Nanobody design against a cyclase family protein

The nanobody (VHH) covers a patch of helices and loops on its target, a cyclase family protein. The patch mixes aromatic and aliphatic side chains with polar and positively charged ones. All structures here, and every gain or loss in binding, are computational predictions that no measurement has confirmed.

Target sequence: MKYDLTIQVDMCLMEQWLSTQENRHLATGHVGTHLDTYEKSVIPLDYITCPGILWDISNIAENREIALSDIEDLNIPENAFLLIRTGRSEREKYGTVDYFREHPQLSNELIQWLSNKPLRFLGIDCSGIRRGKEHEPADRLLEKHGIFVIENLSGLNQLLDADVFQVYTLWFDDPVATGLRCKVVADIGEK

Starting nanobody: DVQLVESGGGLVQPGGSLRLSCAASGFVDSLLTMGWFRQAPGKEREFIGAIAVDSGTTYYAVSEKGRFTISRDNSKNTLYLQMNSLRPEDTAVYYCAADEENLLFFLPEFFEYWGQGTLVTVSS

Predicted complex (target, then binder):
């Protein structure tokens, strides 16, 4: 069974936003579900298929910053796509103030720890792993370790009972972009 | 924690020019987006344009391209709106707005901080 984890975007908001952009090509890369590529790295083709693991932090994400101690028992497989469920995209519609404002965050200690893990992607169902001026530096740290952040995933609650599953991620390369829209699909197999 | 004060409004003849200023004070180092809105009598607040503080990238409403220019003096934390070829339809209260995120969508509800507004009247 396959689940589309790509967030739906309101076309009226997309058109309004694009109408204000001098470079619509580059702007589109940061709408909805996308890879952040602030270092402009080329993503290896082997990353298209990854073993996926879900980390559900929806019980704490809206109340406090996520600490390293919250992940201690999670066994991250080699070359993994780590899917982080905060629950934000399940409760708030993408494109609204309540979706973006005060979104959940991972602690800097946790981000540093993750940067040394054998990850390919770090995906989250809100608009980033850090807010404001800390957003870009956090993504750059992971990218320098070959780990690409994927923002604005949806439907992660559909994976709660899945064990090991496969994640498919597809994008179009763009050497000048700092964000690449992507399609993300989880395949939990016959179960 | 962030205060915005607009100035430079007034009466101007059609075809004239005006430059508005918005001085930001308080915890201004956190700001990532600043912008201009206007509200004519009996109308909704209308987006004019915005600037990304870190990059200096400017964004304009389609209807305002070519007549209005947004700029920012980083050393003074001051946002400017240069308005040229003014028309009676430009008569409105002009508002400065700001936010601590790099905003994707420039709707009034996304901006956390607002100034009091400055009145611009374009009349012959």
């Amino acid at each position: 069974m396959k689940y589309d984890l790509t967030i739906q975007v309101d076309m009226c908001l997309m058109e309004q936003w694009l109408s204000t952009q001098e470079n619509r090509h580059l702007a589109t890369g940061h709408v909805g579900t996308h890879l952040d590529t602030y270092e402009k790295s080329v993503i290896p083709l082997d990353y298209i298929t990854c073993p996926g693991i879900l980390w559900d932090i929806s019980n704490i994400a809206e109340n406090r910053e996520i600490a390293l101690s919250d992940i201690e028992d999670l066994n991250i497989p080699e070359n993994a796509f780590l899917l982080i469920r905060t629950g934000r995209s399940e409760r708030e519609k993408y494109g609204t103030v309540d979706y973006f404002r005060e979104h959940p965050q991972l602690s800097n200690e946790l981000i540093q720890w993750l940067s040394n893990k054998p990850l390919r992607f770090l995906g989250i169902d809100c608009s980033g792993i850090r807010r404001g001026k800390e957003h870009e530096p956090a993504d750059r740290l992971l990218e320098k370790h070959g780990i690409f952040v994927i923002e604005n995933l949806s439907g992660l609650n559909q994976l709660l009972d899945a064990d090991v599953f496969q994640v498919y991620t597809l994008w179009f390369d763009d050497p000048v972009a700092t964000g690449l829209r992507c399609k993300v699909v989880a395949d939990i197999g016959e179960k | 924690d962030v205060q915005l004060v607009e100035s430079g409004g007034g009466l101007v003849q059609p075809g004239g020019s005006l430059r508005l200023s918005c001085a930001a004070s308080g915890f201004v180092d956190s700001l990532l987006t600043m912008g201009w809105f206007r509200q004519a009598p009996g109308k909704e607040r209308e987006f004019i344009g915005a600037i990304a503080v870190d990059s200096g990238t400017t964004y304009y409403a389609v209807s305002e391209k070519g007549r209005f220019t947004i700029s920012r003096d980083n050393s003074k934390n001051t946002l400017y709106l240069q308005m040229n070829s003014l028309r009676p339809e430009d008569t409105a209260v002009y508002y400065c707005a700001a936010d601590e995120e790099n905003l994707l969508f420039f709707l009034p509800e996304f901006f956390e901080y607002w100034g009091q507004g400055t009145l611009v009247t374009v009349s012959s």

Numbering is sequential along each chain and follows no antibody scheme. At the start, the binder's CDR3 lies against target Q16, W17, T20, V97 and F100 and hydrogen-bonds to target R101 and G132. CDR1 meets target G132 and K133, and the binder's framework residue F47 rests on target T20. Each round mutates the baseline, meaning the best design so far, and is compared with it.

Round 1 makes F110->I in CDR3, and the modelled interaction gets much weaker. F110 lies against target V97 and F100, with its backbone hydrogen-bonded to target R101, whereas the variant cannot be placed reliably. Isoleucine is also hydrophobic, so the ring's size and flat shape probably matter.

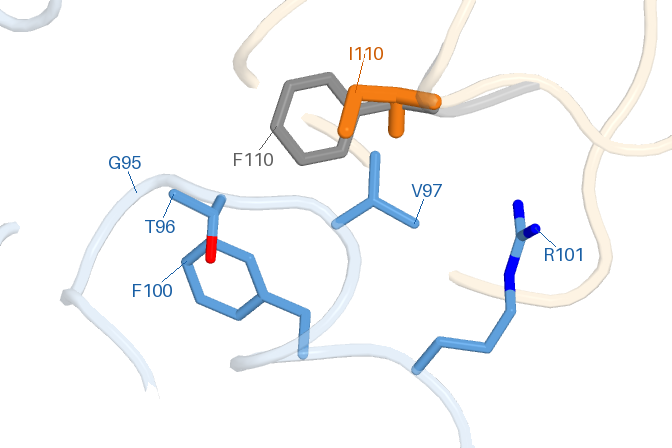
F110->I laid onto the earlier pose, with the old side chain in gray, the new one in orange and target residues, including V97, F100 and R101, in blue. Only one of the repeated predictions is pictured each time, with dashes for its possible hydrogen bonds; the discussion ignores those that don't recur across predictions.

Round 2 tries A52->Y + L104->I, and predicted affinity is far lower. A52 in CDR2 has no steady target contact, and L104 in CDR3 only grazes target H30. With no dependable model of the variant complex, these sparse contacts do not explain the loss.

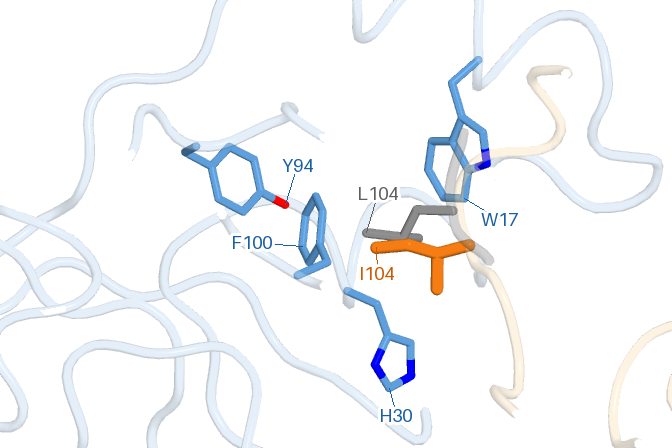
L104->I beside target W17, H30, Y94 and F100.

With F106->Y + F110->P in round 3, the modelled interface deteriorates sharply. In the baseline, F106 in CDR3 rests on target T20 and F110 on target V97 and F100; the variant's placement is uncertain. Proline removes a ring and restricts the backbone, which would fit round 1, but the tyrosine may share the blame.

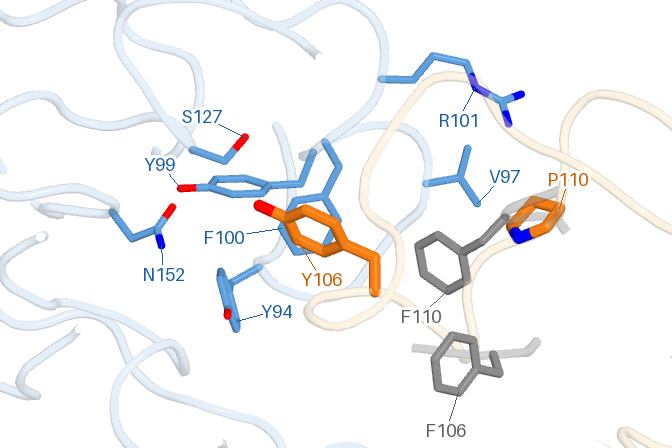
F106->Y + F110->P laid onto the earlier pose, near target Y94, V97, F100 and R101.

Round 4 makes L31->I in CDR1, and predicted affinity is about the same. Both isomers only brush target K133, so moving the branch point probably has little to disturb. The baseline keeps leucine.

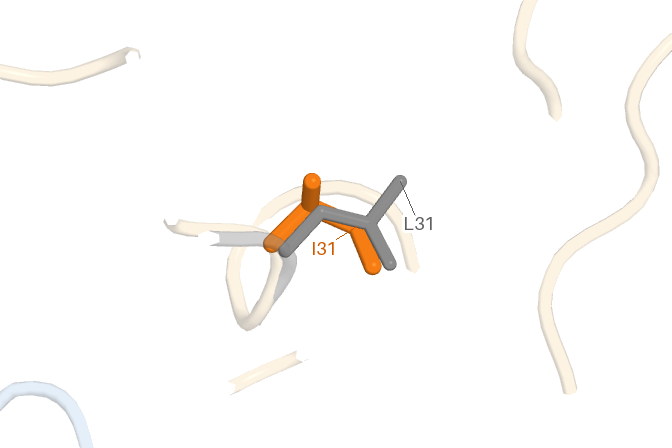
L31->I, with no target residue close enough to be drawn.

In round 5, D29->W + S30->E makes the modelled interaction weaker. Within CDR1, the backbone of D29 hydrogen-bonds to target K133, while S30 scarcely reaches it. Glutamate could in principle pair with that lysine, but the variant yields no trustworthy pose to show it, and the two mutations cannot be separated.

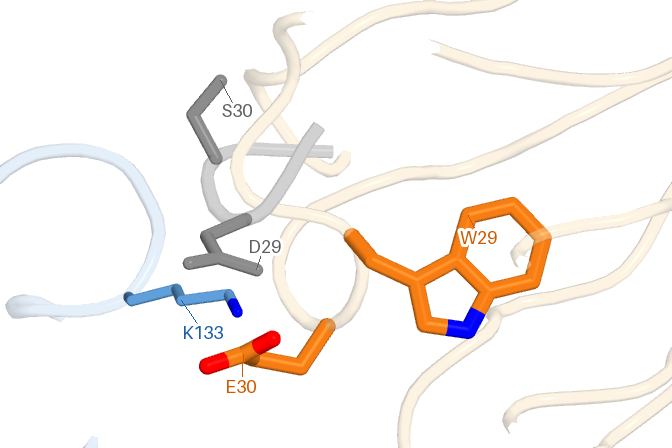
D29->W + S30->E laid onto the earlier pose, beside target K133.

Round 6 tries S30->W + F106->L, and the modelled interface improves. W30 packs against target K133, which serine hardly touched. L106 only skims target T20 and Q21, where phenylalanine rested on T20, and binder L107 loses its contact with target Q16. A broad indole against the lysine's hydrocarbon stem is a plausible source of the gain, although neither mutation is tested alone. Both enter the baseline.

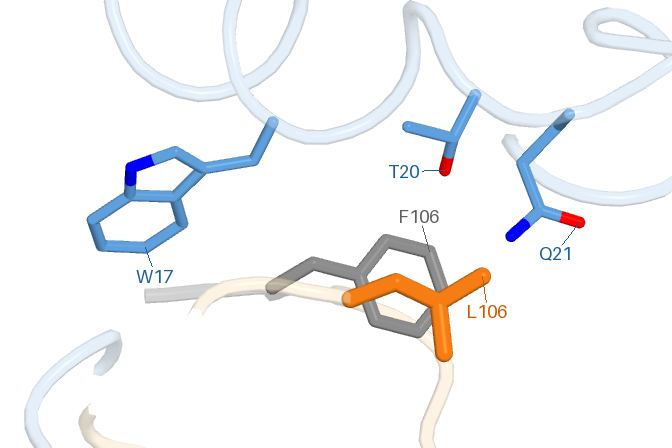
F106->L beside target W17, T20 and Q21.

Round 7 brings D54->R + F105->Y, and predicted affinity is much lower. In the new baseline, F105 in CDR3 sits among target M14, W17, L18 and F100, while D54 in CDR2 lightly touches target K133. The variant has no reliable pose. A hydroxyl may be unwelcome in that hydrophobic cluster, and arginine may be repelled by the lysine.

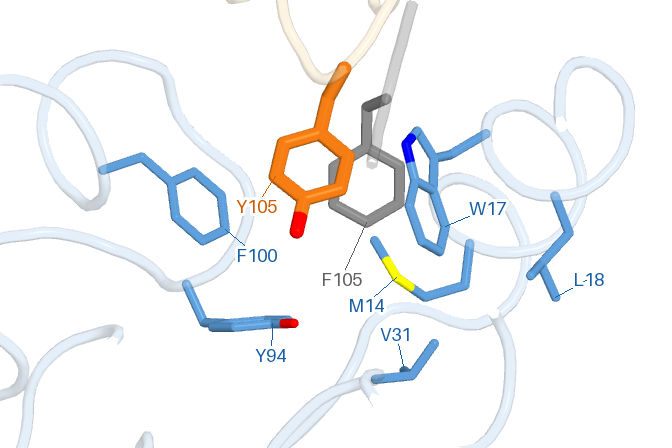
F105->Y among target M14, W17, L18 and F100.

After E109->M in round 8, the modelled interaction gets far weaker. E109 in CDR3 lies on target V97 and makes a backbone hydrogen bond to target R101, while the methionine variant cannot be positioned with confidence. Methionine might seem a good partner for valine, but the acid's charge near the arginine may count for more.

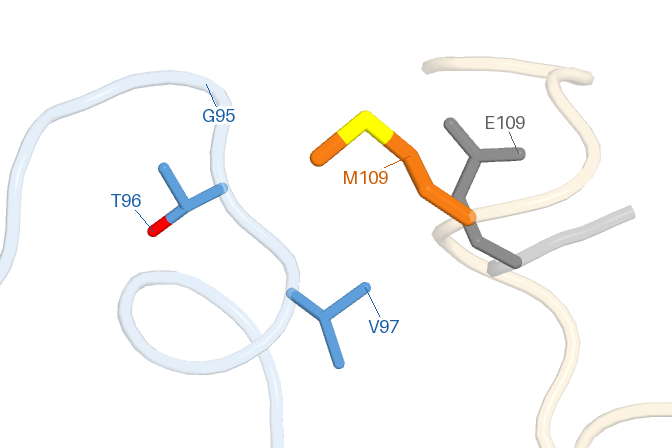
E109->M beside target G95, T96 and V97.

Round 9 combines L104->F + F111->V, and the modelled interface deteriorates badly. Baseline L104 fits against target L18, A27 and V31, with a backbone hydrogen bond to target Q21. In the variant the pose shifts, and F104 lies instead on target M14, W17 and F100. Binder F105 loses target W17 and F100, and binder L107 loses W17, although binder L103 gains F100. The new ring seems to displace its neighbour. CDR3 position 111 only grazes target R101 with either residue, but its mutation may still contribute.

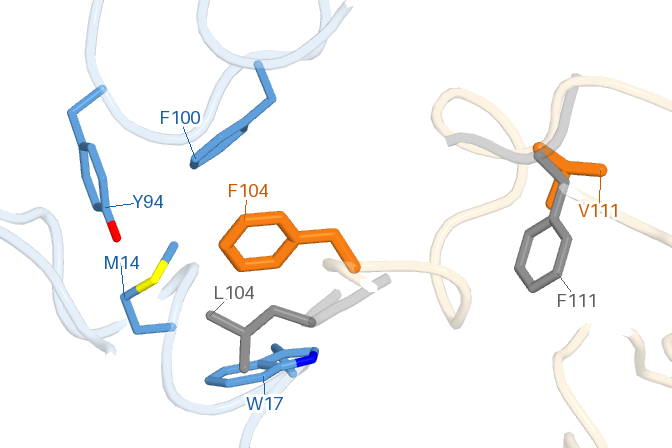
L104->F + F111->V with the old binder laid onto the new pose, near target M14, W17, Y94 and F100.

Round 10 tests E109->M + F111->W, and predicted affinity is far lower. E109 contacts target V97 and R101, F111 just reaches R101, and the variant's contacts are uncertain. The methionine alone already causes a large loss in round 8, and tryptophan does not rescue it.

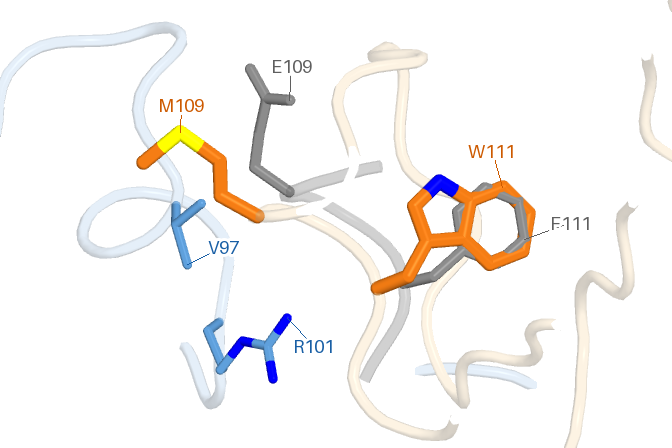
E109->M + F111->W beside target V97 and R101.

In round 11, D29->Y makes the modelled interaction much weaker. Tyrosine packs against target K133 in place of the backbone hydrogen bond, and the pose shifts. Binder L104 loses its hydrogen bond to target Q21 and its contact with target A27, and binder L107 leaves target W17. A new local contact in CDR1 apparently comes at the expense of the fit of CDR3.

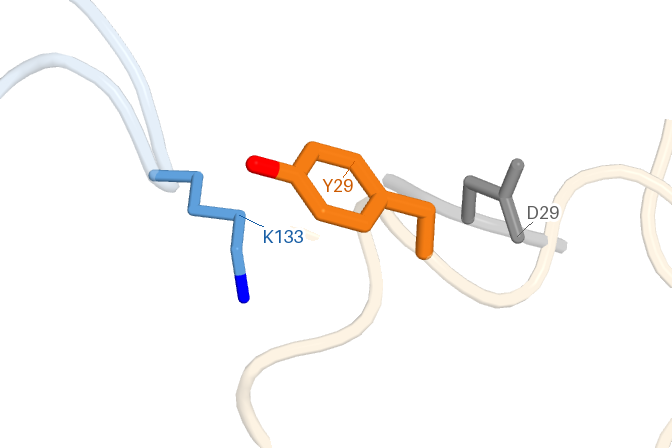
D29->Y beside target K133.

Round 12 makes L107->Q in CDR3, and predicted affinity is higher. Glutamine lies against target W17 as leucine did, and binder F110 gains contacts with target W17 and G95. The slimmer, polar-tipped side chain may leave F110 room to settle. Q107 joins the baseline.

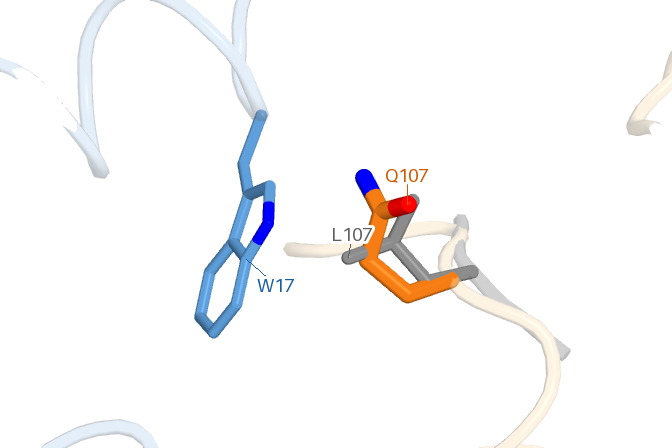
L107->Q beside target W17.

With E101->L + Q107->Y in round 13, the modelled interface deteriorates greatly. E101 in CDR3 lies along target R131 and hydrogen-bonds to the backbone of target G132, while Q107 rests on target W17. No convincing pose emerges for the variant. Leucine's side chain cannot make that hydrogen bond and tyrosine may crowd the tryptophan, so either could be responsible.

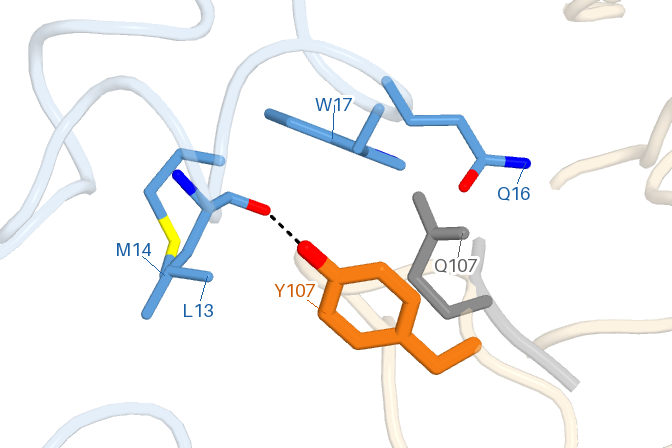
Q107->Y beside target L13, M14, Q16 and W17.

Round 14 tries Q107->W + F111->D, and the modelled interaction gets far weaker. Q107 meets target W17 and F111 brushes target R101, but the variant cannot be placed dependably. Excess bulk at 107 would agree with round 13, though losing the ring at 111 could also unsettle the loop.

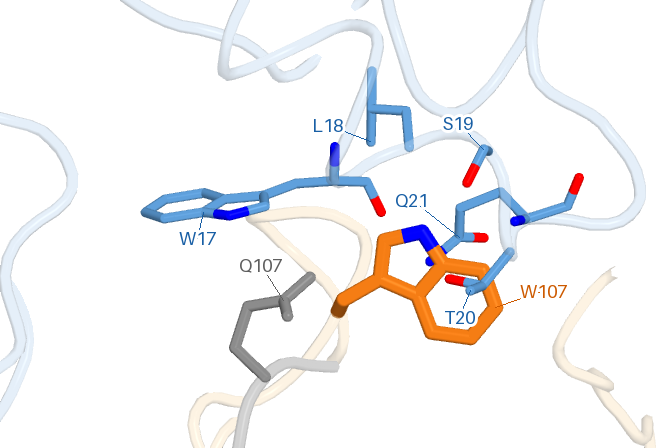
Q107->W laid onto the earlier pose, near target W17, L18, T20 and Q21.

For L106->F + Q107->E in round 15, predicted affinity is much lower. F106 regains its hold on target T20, but E107 gives up target W17 and only skims target Q16. Binder Y59 and V62 pick up target T20 and S19, respectively. Meanwhile binder L104 and F105 both lose target L18, and L104 loses its hydrogen bond to target Q21. The added contacts on small polar residues seem a poor trade for hydrophobic ones, whichever mutation drives the change.

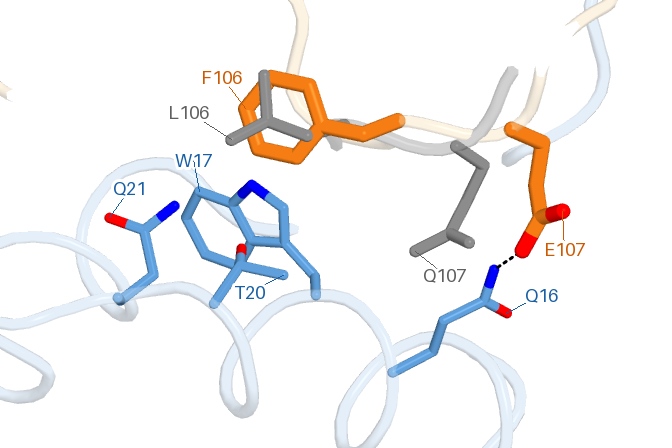
L106->F + Q107->E beside target Q16, W17, T20 and Q21.

Round 16 makes L32->G + L106->R, and the modelled interface deteriorates severely. L32 in CDR1 covers target G132 and K133, and L106 lightly touches target T20 and Q21. The variant's pose is unresolved. Glycine removes a packing side chain and arginine adds a charge beside the loop's hydrophobic residues, and either might account for the loss.

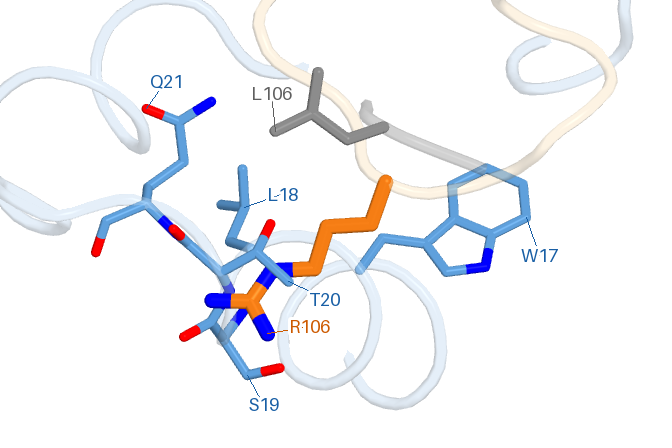
L106->R laid onto the earlier pose, near target W17, L18, T20 and Q21.

The best design overall is the baseline from round 12, carrying S30->W + F106->L + L107->Q. Its predicted affinity is far higher than that of the starting nanobody, and its interface is modelled with confidence.

Final nanobody: DVQLVESGGGLVQPGGSLRLSCAASGFVDWLLTMGWFRQAPGKEREFIGAIAVDSGTTYYAVSEKGRFTISRDNSKNTLYLQMNSLRPEDTAVYYCAADEENLLFLQPEFFEYWGQGTLVTVSS

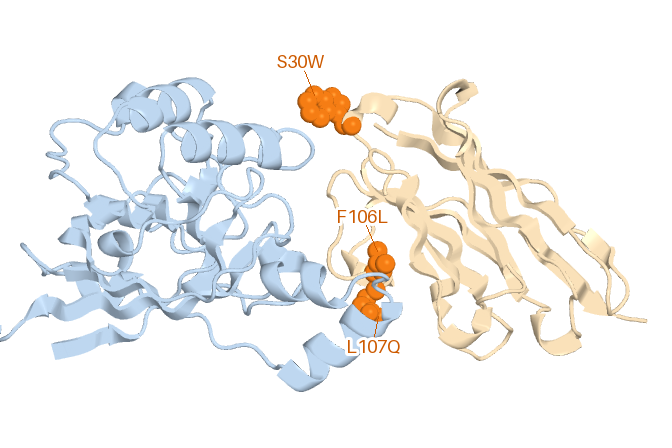
The whole final complex, with the target in pale blue, the binder in pale orange and the side chains that differ from the start as orange spheres.

The predictions favor a binder whose CDR3 closely fits the target's hydrophobic surface. That means leucine at 104 against target L18, A27, H30 and V31, phenylalanine at 105 among target M14, W17, L18 and F100, and phenylalanine at 110 across target W17, G95, T96, V97 and F100. Glutamine is preferred to leucine at binder position 107, beside target W17, and a lightly engaged leucine is enough at 106.

Around this core, the predictions favor keeping the binder's acids near the target's basic residues: D29 by target K133, E101 by target R131 and G132, and E109 by target V97 and R101. Binder W30 and L32 supply nonpolar cover for target K133, although the benefit of W30 is seen only together with L106.

The clearest things to avoid are isoleucine at binder position 110, methionine at 109 and tyrosine at 29, each of which greatly lowers predicted affinity alone. Substitutions at 104 and 105, and aromatic or acidic residues at 107, also look unfavorable, but that evidence comes only from paired mutations. In these models, new contacts do not pay when they come with a looser fit of CDR3 on target W17 and L18.